Designing a minibinder against Methanocella superoxide reductase

How does a small protein hold on to a surface made mostly of loops, where greasy side chains sit among acids and polar groups? Any polar group it covers gives up water and may need a new partner. That was the problem at this site on rubredoxin superoxide reductase (1-Fe-SOR) from Methanocella.

Here was the target: MMKMTEATPSLFEQVNYPKDRNNMTDLEKKHWPRIECPDTVEANKPFDVTVNVGVGIDHPSELAHFIEWISIGRTEGNLEMCRVGLSPKFSHPRATFRVALDKSTTLVARESCNLHGIWENKKDIKVK

And here was the starting minibinder, 64 residues long: MIEKYRFRRYGLTVVVYYLPDDNEYQIIIYDENGRVRARLRLSSKYSDEEVFLLIRRLINEVLQ

Computed backbone of the complex, before any changes:
């Protein structure tokens, strides 16, 4: 239960993260964008990155409550590399992107919920 | 973006916009401090009754 007070921050006013990654709330678990990709890749050679929203609890995909889009970017240059828009009911929030890197960086996965704002996860990736 | 409806319920302000370029509606729910608490973009082919039912679901989600 959430009380609506004057001081209560909106989840739409910042990029969100779990408060304690070792003790996530259900809301945080539903919105965690998991990153699945190799830990090390070859420079300038394409590879797959899968982003899957949720850990332990699936996020709904309903007309009034769904993940609007998923993206993958990198911290080097603050670059968004790919984004996919999702339809409610008829898509579920997992996406695989084919990307390439020229040097080691941190990958940044984001997703947006129409009720709970944008959530982010990061994964370091080494380029050999 | 054209405001189509605006009303208050349970301390929330609900605004329905029509987006003529896309022929879509956008529903935005604001709390009493003007902060966005929900949004939903949908085809303008939904009837007014269907839009109202979706608004009720959005309000319930915000209040839970």
């Amino acid at each position: 239960m959430m009380k609506m007070t004057e001081a209560t921050p909106s989840l739409f006013e910042q990029v969100n993260y779990p408060k304690d990654r070792n003790n996530m709330t259900d809301l945080e678990k539903k919105h965690w964008p998991r990153i699945e990709c190799p830990d090390t890749v070859e420079a300038n050679k394409p590879f797959d990155v899968t982003v899957n929203v949720g850990v332990g609890i699936d996020h709904p995909s309903e007309l009034a409550h769904f993940i609007e889009w998923i993206s993958i970017g990198r911290t080097e240059g603050n670059l968004e590399m790919c984004r996919v828009g999702l339809s409610p009911k008829f898509s579920h929030p997992r996406a695989t992107f084919r990307v390439a890197l020229d040097k080691s960086t941190t990958l940044v996965a984001r997703e947006s919920c129409n009720l709970h704002g944008i959530w982010e996860n990061k994964k370091d990736i080494k380029v050999k | 973006m054209i405001e189509k409806y605006r009303f208050r319920r349970y301390g929330l302000t609900v605004v329905v916009y029509y987006l003529p370029d896309d022929n879509e509606y956008q529903i935005i729910i604001y709390d009493e401090n003007g902060r966005v608490r929900a949004r939903l973009r949908l085809s303008s082919k939904y009837s007014d009754e269907e839009v109202f039912l979706l608004i009720r679901r959005l309000i319930n989600e915000v209040l839970q």

Every structure and outcome I describe was computed, and none was measured. A script chose the mutations, and each trial was compared with the best design so far, the parent sequence. Mutations were carried forward only where I say so.

1. We began with R39F+E61R+V62M+L63P. Arg39, on the binder's fourth strand, touched target Phe12, formed a salt bridge with Glu68 and hydrogen-bonded to Ser112, while its backbone paired with Asn114. On the binder's helix, Glu61 lay against target Leu115; Val62 and Leu63 had no steady partners. Introducing all four gave a large decline in predicted binding. No reliable pose emerged. Losing arginine's polar network could have done that, but so could putting proline in a helix.

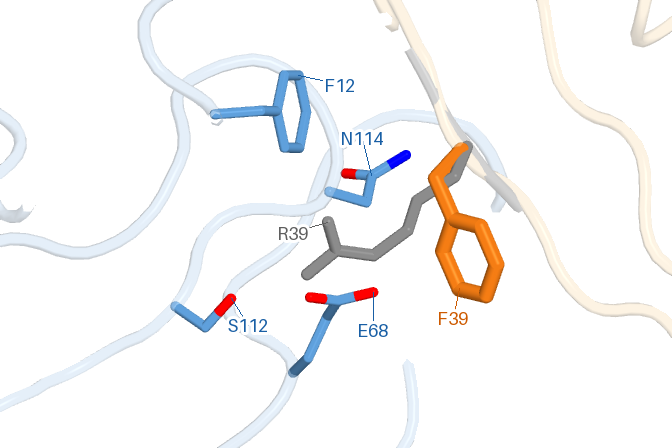
R39F, laid onto the earlier design's pose near target Phe12, Glu68, Ser112 and Asn114, with the old side chain gray, the new one orange and target residues blue. Throughout, dashed lines are the polar contacts of just the one model drawn; only those that persist from model to model count as bonds in the text.

2. Next came N33H+R35Y+R39N. In a binder loop, Asn33 grazed target Glu6 and Ala7, while Arg35 bonded to the target's Thr8 backbone, touched Pro9 and Ser10, and paired with Glu13. Binder Arg39 held the network just described. Honestly, this mutant looked like a big step backward in the prediction. It could not be placed with confidence, perhaps because two salt bridges went at once.

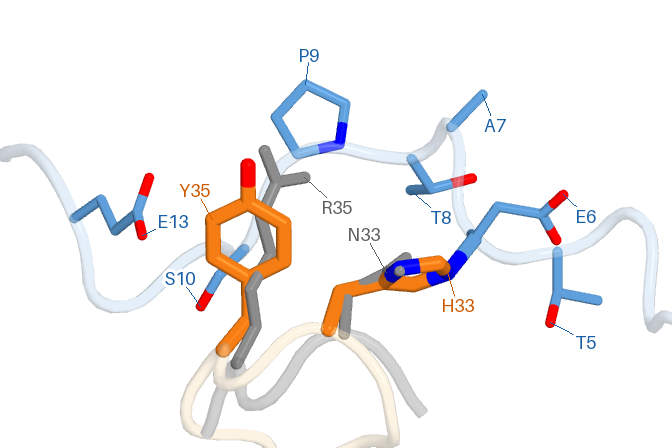
R35Y and N33H beside target Thr5 through Ser10 and Glu13.

3. L40V shortened a fourth-strand leucine that rested on target Phe66. What happened to predicted binding was that it went down. The pose became uncertain, so I can only suggest that valine lacked the reach to keep that contact in this parent sequence.

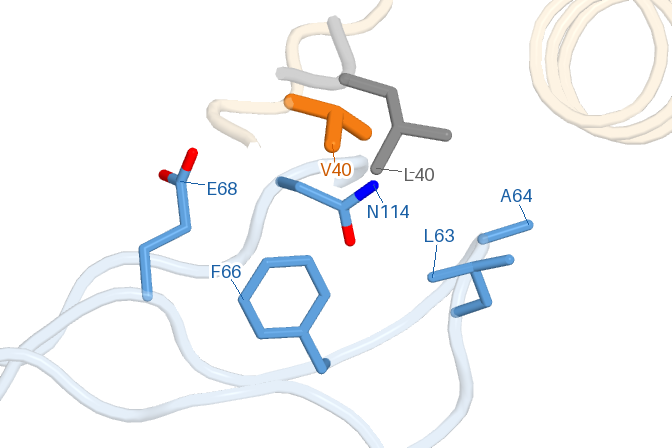
L40V near target Leu63, Ala64, Phe66 and Asn114.

4. R37H replaced a strand arginine that hydrogen-bonded to the target backbone at Thr8 and Pro9 and leaned on Ser10. With histidine introduced, what we got was a steep decline in modelled binding. There was no dependable pose to inspect. In these surroundings, the shorter side chain may have failed to replace arginine's hydrogen bonds.

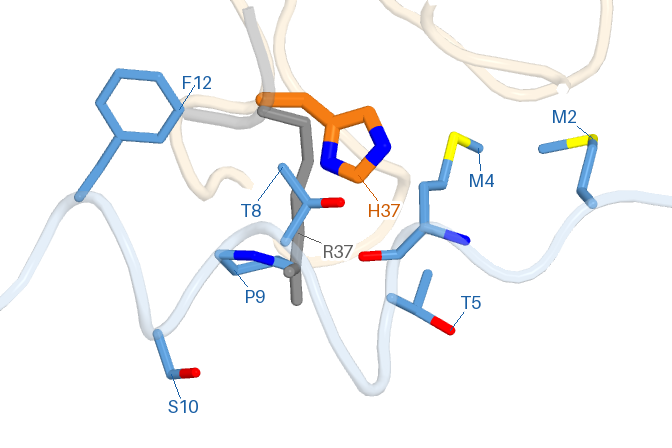
R37H with target Met4, Thr8, Pro9, Ser10 and Phe12.

5. R35N+L40N+L58M changed the binder's loop arginine beside target Glu13, its strand leucine on Phe66 and a helix leucine on Ala64. Frankly, the mutant looked like a major setback for predicted binding. No convincing complex formed. Removing a charge pair and making a greasy contact polar were plausible costs, though the three mutations could not be separated.

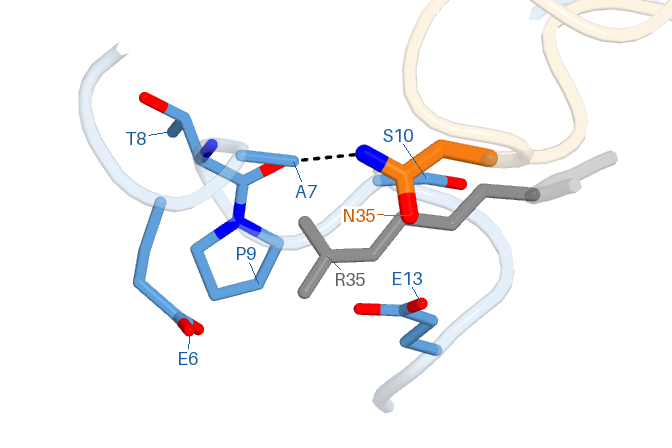
R35N beside target Thr8, Pro9, Ser10 and Glu13.

6. In V36L+R37H+L40V, binder Val36 had touched target Phe12 and bonded through its backbone to Ser10; Arg37 had held the target's Thr8 loop, and Leu40 its Phe66. What happened to computed binding was that it went up, and this became the parent sequence. Leu36 kept both contacts, His37 lay against target Met4 and Ser10, and Val40 only skimmed target Leu63 and Asn114. Binder Leu54 also reached target Ala64. Notice that two of these mutations had each hurt alone. Leucine may have filled the space by Phe12 better and changed how its neighbours sat, but it was never tried by itself.

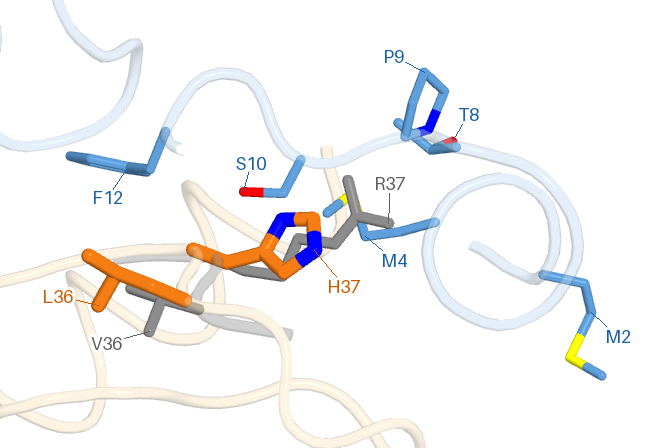
R37H and V36L near target Met4, Thr8, Ser10 and Phe12.

7. Then came Y10R+L58M+E61I+V62I. Binder Tyr10, in a loop, had no steady contact. Along the helix, Leu58 touched target Ala64, Glu61 touched target Leu115 close to the like-charged Glu62, and Val62 now met target Met4. Introducing these brought an improvement in predicted binding, and all four were kept. Met58, Ile61 and Ile62 gathered around target Leu115, with Met58 also on Ala64 and Ile61 on His65; Arg10 found no partner. Binder His37, Ala38 and Val40 settled against target Phe12, Leu115 and Leu63 respectively, while contacts with Met4 and Ser10 were lost. Trading charge repulsion for a nonpolar cluster probably helped.

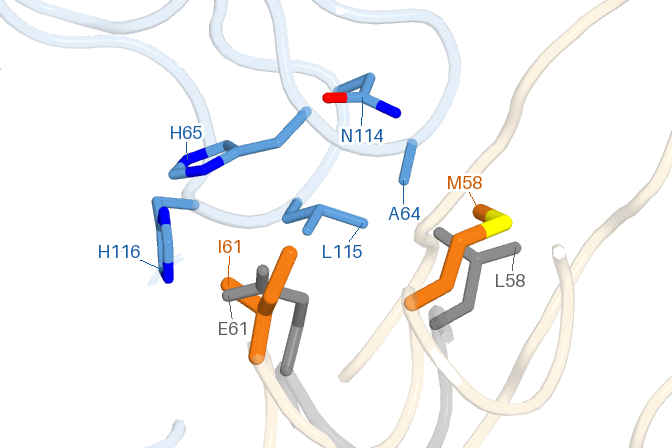
E61I and L58M beside target Ala64, His65 and Leu115.

8. R35A+M58L+I61S+I62F altered the binder's salt bridge to target Glu13 and all three helix residues around target Leu115. Honestly, the modelled mutant looked like a long step backward. Its position on the target was unresolved. I would suspect the missing charge, the disturbed nonpolar cluster, or both.

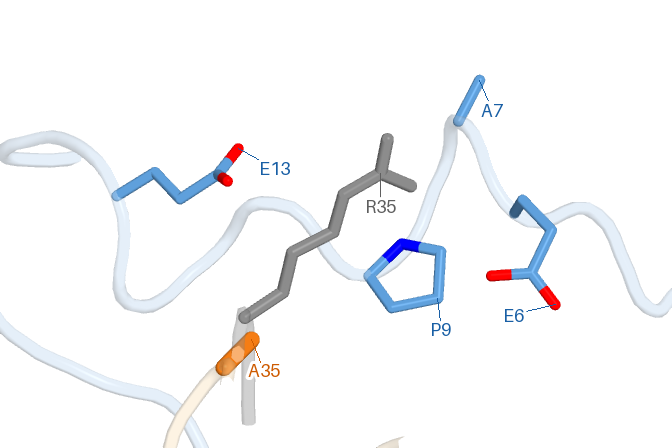
R35A, laid onto the earlier design's pose, near target Glu6, Ala7, Pro9 and Glu13.

9. For R35N+L36Y+R39K, recall that binder Arg35 paired with target Glu13, Leu36 covered Phe12, and Arg39 engaged Glu68, Ser112 and Asn114. What happened to predicted binding was that it fell sharply. Asn35 hydrogen-bonded to Glu13 without a charge pair, Tyr36 hardly met Phe12, and Lys39 kept only the backbone bonds to Asn114. Lysine preserved the charge but apparently could not stand in for arginine's broad, hydrogen-bonding tip, although any of these losses may have mattered.

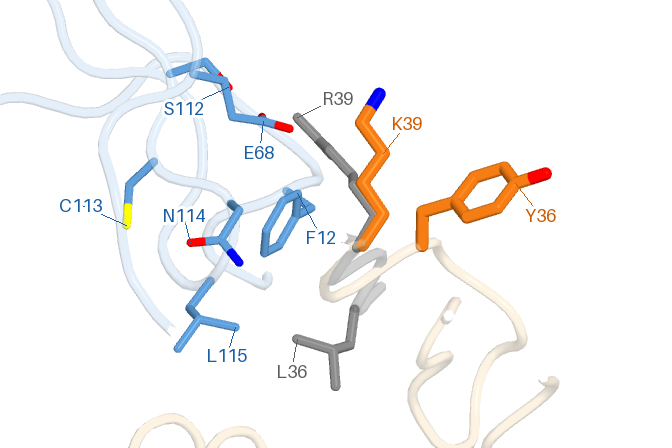
R39K and L36Y with target Phe12, Glu68, Ser112 and Asn114.

10. A38G removed a methyl group that sat between the fourth strand and target Leu115. With glycine introduced, what we got was better predicted binding, and a new parent sequence. Gly38 only brushed target Phe12, Asn114 and Leu115, and binder His37 came off Phe12. Those contacts did not explain the gain. Possibly the strand had more room or freedom to settle.

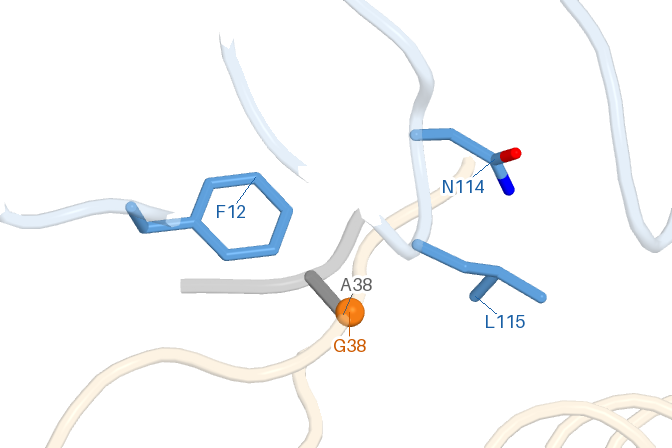
A38G among target Phe12, Asn114 and Leu115.

11. R35H+L54W+I61V involved binder Arg35, then on target Ser10 and Glu13, and two helix residues, Leu54 on target Leu63 and Ala64, and Ile61 on His65 and Leu115. In truth, the mutant looked much worse in the prediction. Trp54 and Val61 kept those partners, and His35 hydrogen-bonded to Glu13 without the salt bridge. Binder Val40 lost target Leu63, and binder Arg57 lost Ala64. The missing charge may have counted, and bulky tryptophan may have displaced its neighbours.

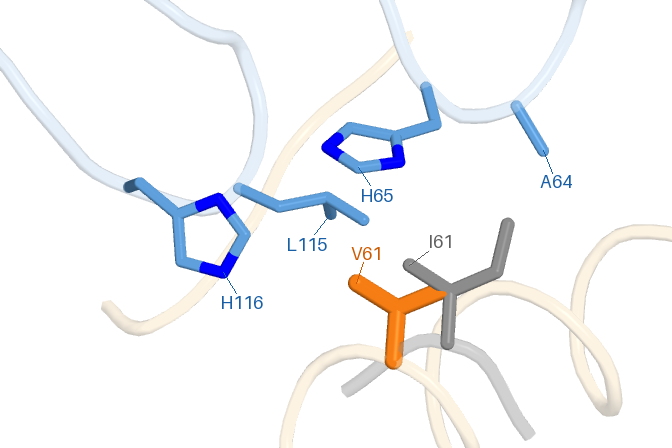
I61V near target Ala64, His65, Leu115 and His116.

12. L36V+V40R+R41K changed binder Leu36, at target Ser10 and Phe12, along with Val40, on target Leu63 and Phe66, and Arg41, which grazed Leu63. What happened to modelled binding was that it dropped. Val36 kept its partners, Arg40 touched Phe66 and bonded to the Leu63 backbone, and Lys41 made no lasting contact. Binder His37 regained target Met4 and Ser10, but binder Leu42 and Tyr46 both left Leu63. A long, charged side chain may have disrupted that greasy patch.

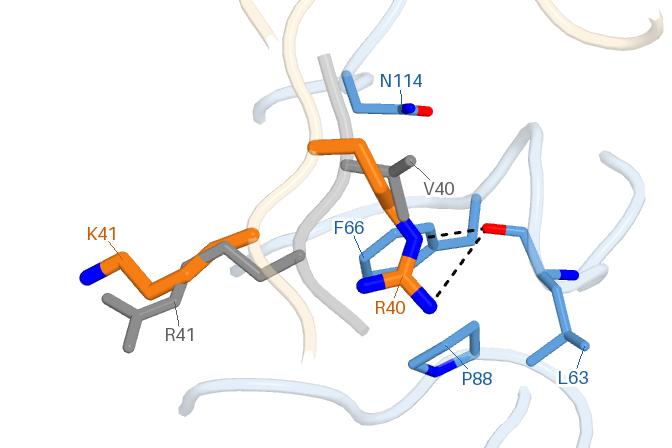
V40R and R41K beside target Leu63, Phe66, Pro88 and Asn114.

13. R57E reversed the charge of a helix arginine that formed a salt bridge with target Glu62 and touched Ala64. Introducing it gave essentially no shift in predicted binding, and the parent sequence stayed. Glu57 still touched Ala64, now with a like charge nearby. The salt bridge seemingly contributed little, perhaps because water screened it.

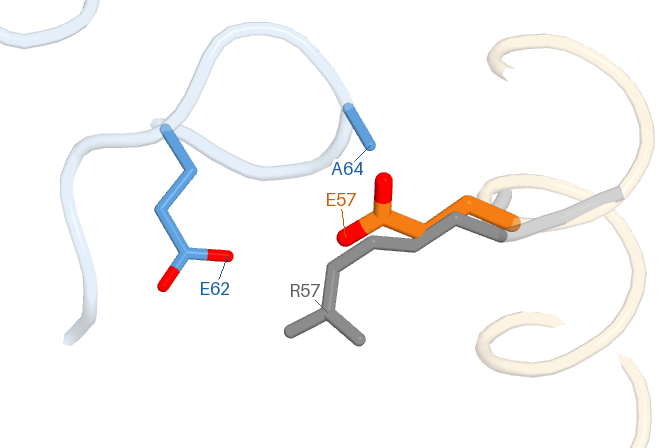
R57E with target Glu62 and Ala64.

14. L12F enlarged a residue on the binder's second strand that had no steady contact with the target. Honestly, this mutant looked like an improvement in the prediction, and it was carried forward. The new phenylalanine made no steady contact either, but binder His37 now lay against target Thr8 and Ser10 and bonded to the Thr8 backbone. The effect was presumably indirect, through packing within the binder.

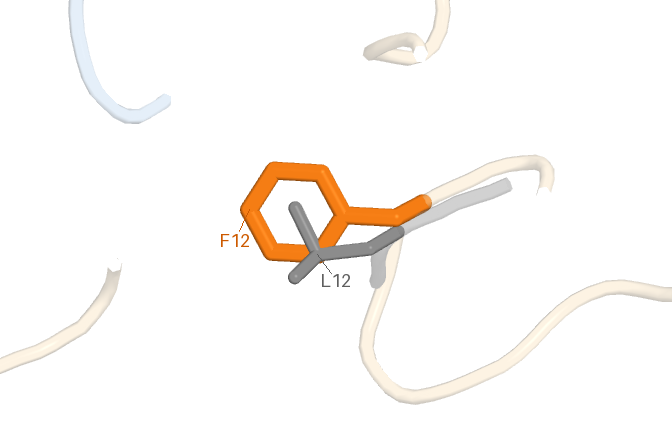
L12F on the binder, with no target residue close enough to draw.

15. G38K put a long, charged side chain where the strand glycine had lightly met target Phe12, Asn114 and Leu115. What happened to predicted binding was that it plunged. No trustworthy pose remained. Since even alanine had fared worse than glycine, lack of space was a likely reason.

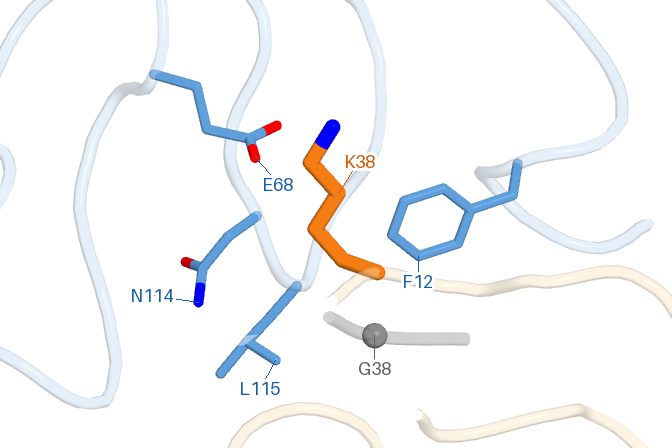
G38K near target Phe12, Glu68, Asn114 and Leu115.

16. L36F+R39K+L42F+I62A changed binder Leu36 at target Ser10 and Phe12, Arg39 in its polar network, strand residue Leu42 on target Leu63, and Ile62 on target Leu115. Introducing the set produced a decline in computed binding. Both phenylalanines kept their packing partners, but the backbone bond to Ser10 went. Lys39 held target Glu68 and Asn114 while missing Ser112, Ala62 fell short of Leu115, and binder His37 left target Thr8 and Ser10. Binder Arg35 gained a bond to the Thr8 backbone, which apparently did not cover the losses.

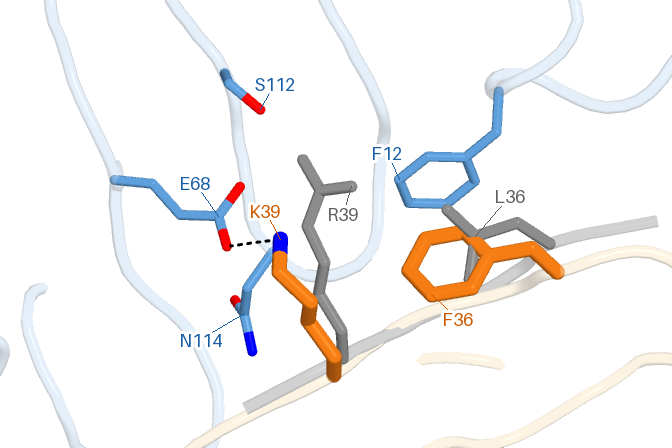
R39K and L36F with target Phe12, Glu68, Ser112 and Asn114.

17. L36Y+Y46M+R57Y+M58F again replaced the leucine at target Ser10 and Phe12. It also changed binder Tyr46, a loop residue on target Leu63, plus Arg57 at target Glu62 and Ala64, and Met58 on Ala64 and Leu115. Frankly, the mutant looked like a large step backward in predicted binding. The pose shifted. Tyr36 kept its contacts, Met46 had none, Tyr57 hydrogen-bonded to Glu62, and Phe58 retained only Ala64. Binder Val40 gained Ala64, but His37 lost target Thr8 and Arg39 lost target Ser112. The new rings may have pushed the interface out of alignment.

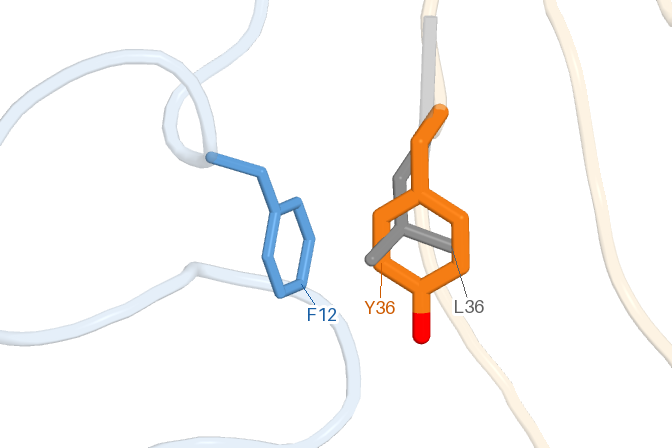
L36Y beside target Phe12.

18. G38Y placed an aromatic ring at the glycine that skimmed target Phe12, Asn114 and Leu115. What happened to expected binding was that it went far down. Tyr38 itself hydrogen-bonded to Asn114 and pressed against it and Leu115, yet binder Leu36 lost target Phe12 and His37 lost target Thr8. The ring probably acted as a wedge, gaining local contacts at its neighbours' expense.

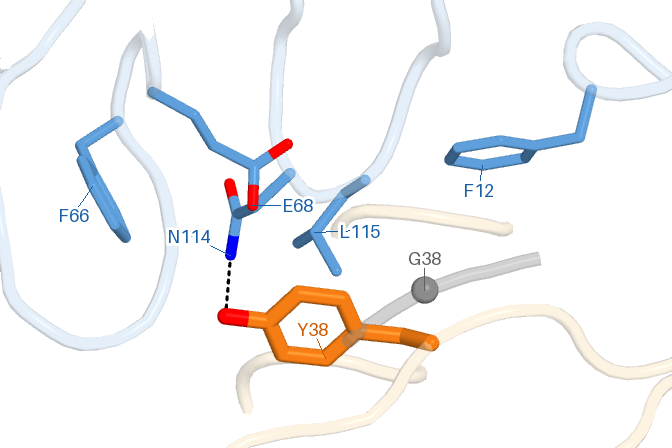
G38Y among target Phe12, Phe66, Glu68, Asn114 and Leu115.

19. Y46F took the hydroxyl off the loop tyrosine resting on target Leu63. With it introduced, we got no real shift in predicted binding, so the parent sequence stood. Phe46 made the same contact, suggesting that the hydroxyl was dispensable.

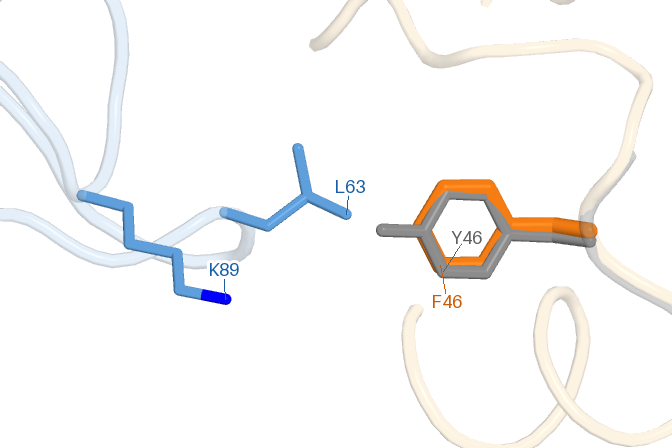
Y46F near target Leu63 and Lys89.

The best design overall came from trial 14 and carried Y10R+L12F+V36L+R37H+A38G+L40V+L58M+E61I+V62I. Its predicted binding was far better than that of the starting design, and its interface was modelled with confidence.

Its sequence was: MIEKYRFRRRGFTVVVYYLPDDNEYQIIIYDENGRLHGRVRLSSKYSDEEVFLLIRRMINIILQ

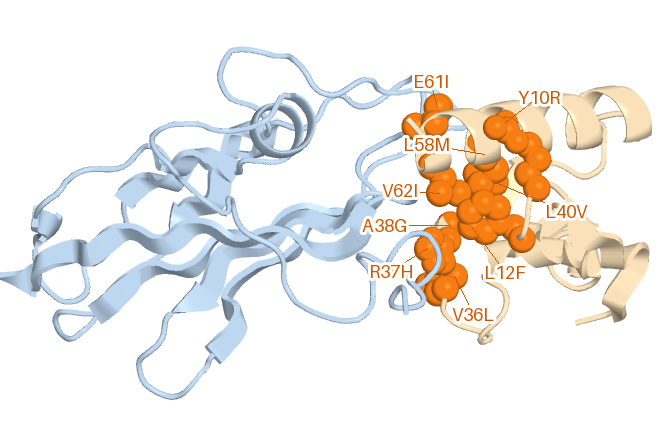
The whole final complex, with the target pale blue, the binder pale orange and side chains that differ from the start as orange spheres.

So what did this target want? Along the binder's fourth strand, the predictions favored Arg39, with its side chain on target Glu68 and Ser112 and its backbone paired with Asn114, next to glycine at position 38. In the preceding loop they favored Arg35 against target Glu13 and Leu36 on target Phe12. Every variant that replaced either arginine fared worse, though always with other mutations present. Binder His37 by target Thr8, and Val40, were accepted only in combination, and phenylalanine at binder position 12 seemed to help indirectly.

The rest of the favored interface was largely nonpolar. Binder Val40, Leu42, Leu54 and a ring at position 46 surrounded target Leu63, while binder Met58, Ile61 and Ile62 covered target Leu115. The charge at binder position 57 mattered little. The predictions argued most directly against a large side chain at position 38 and, less cleanly, against aromatic rings at 36, lysine at 39, and polar or oversized residues within the two nonpolar patches.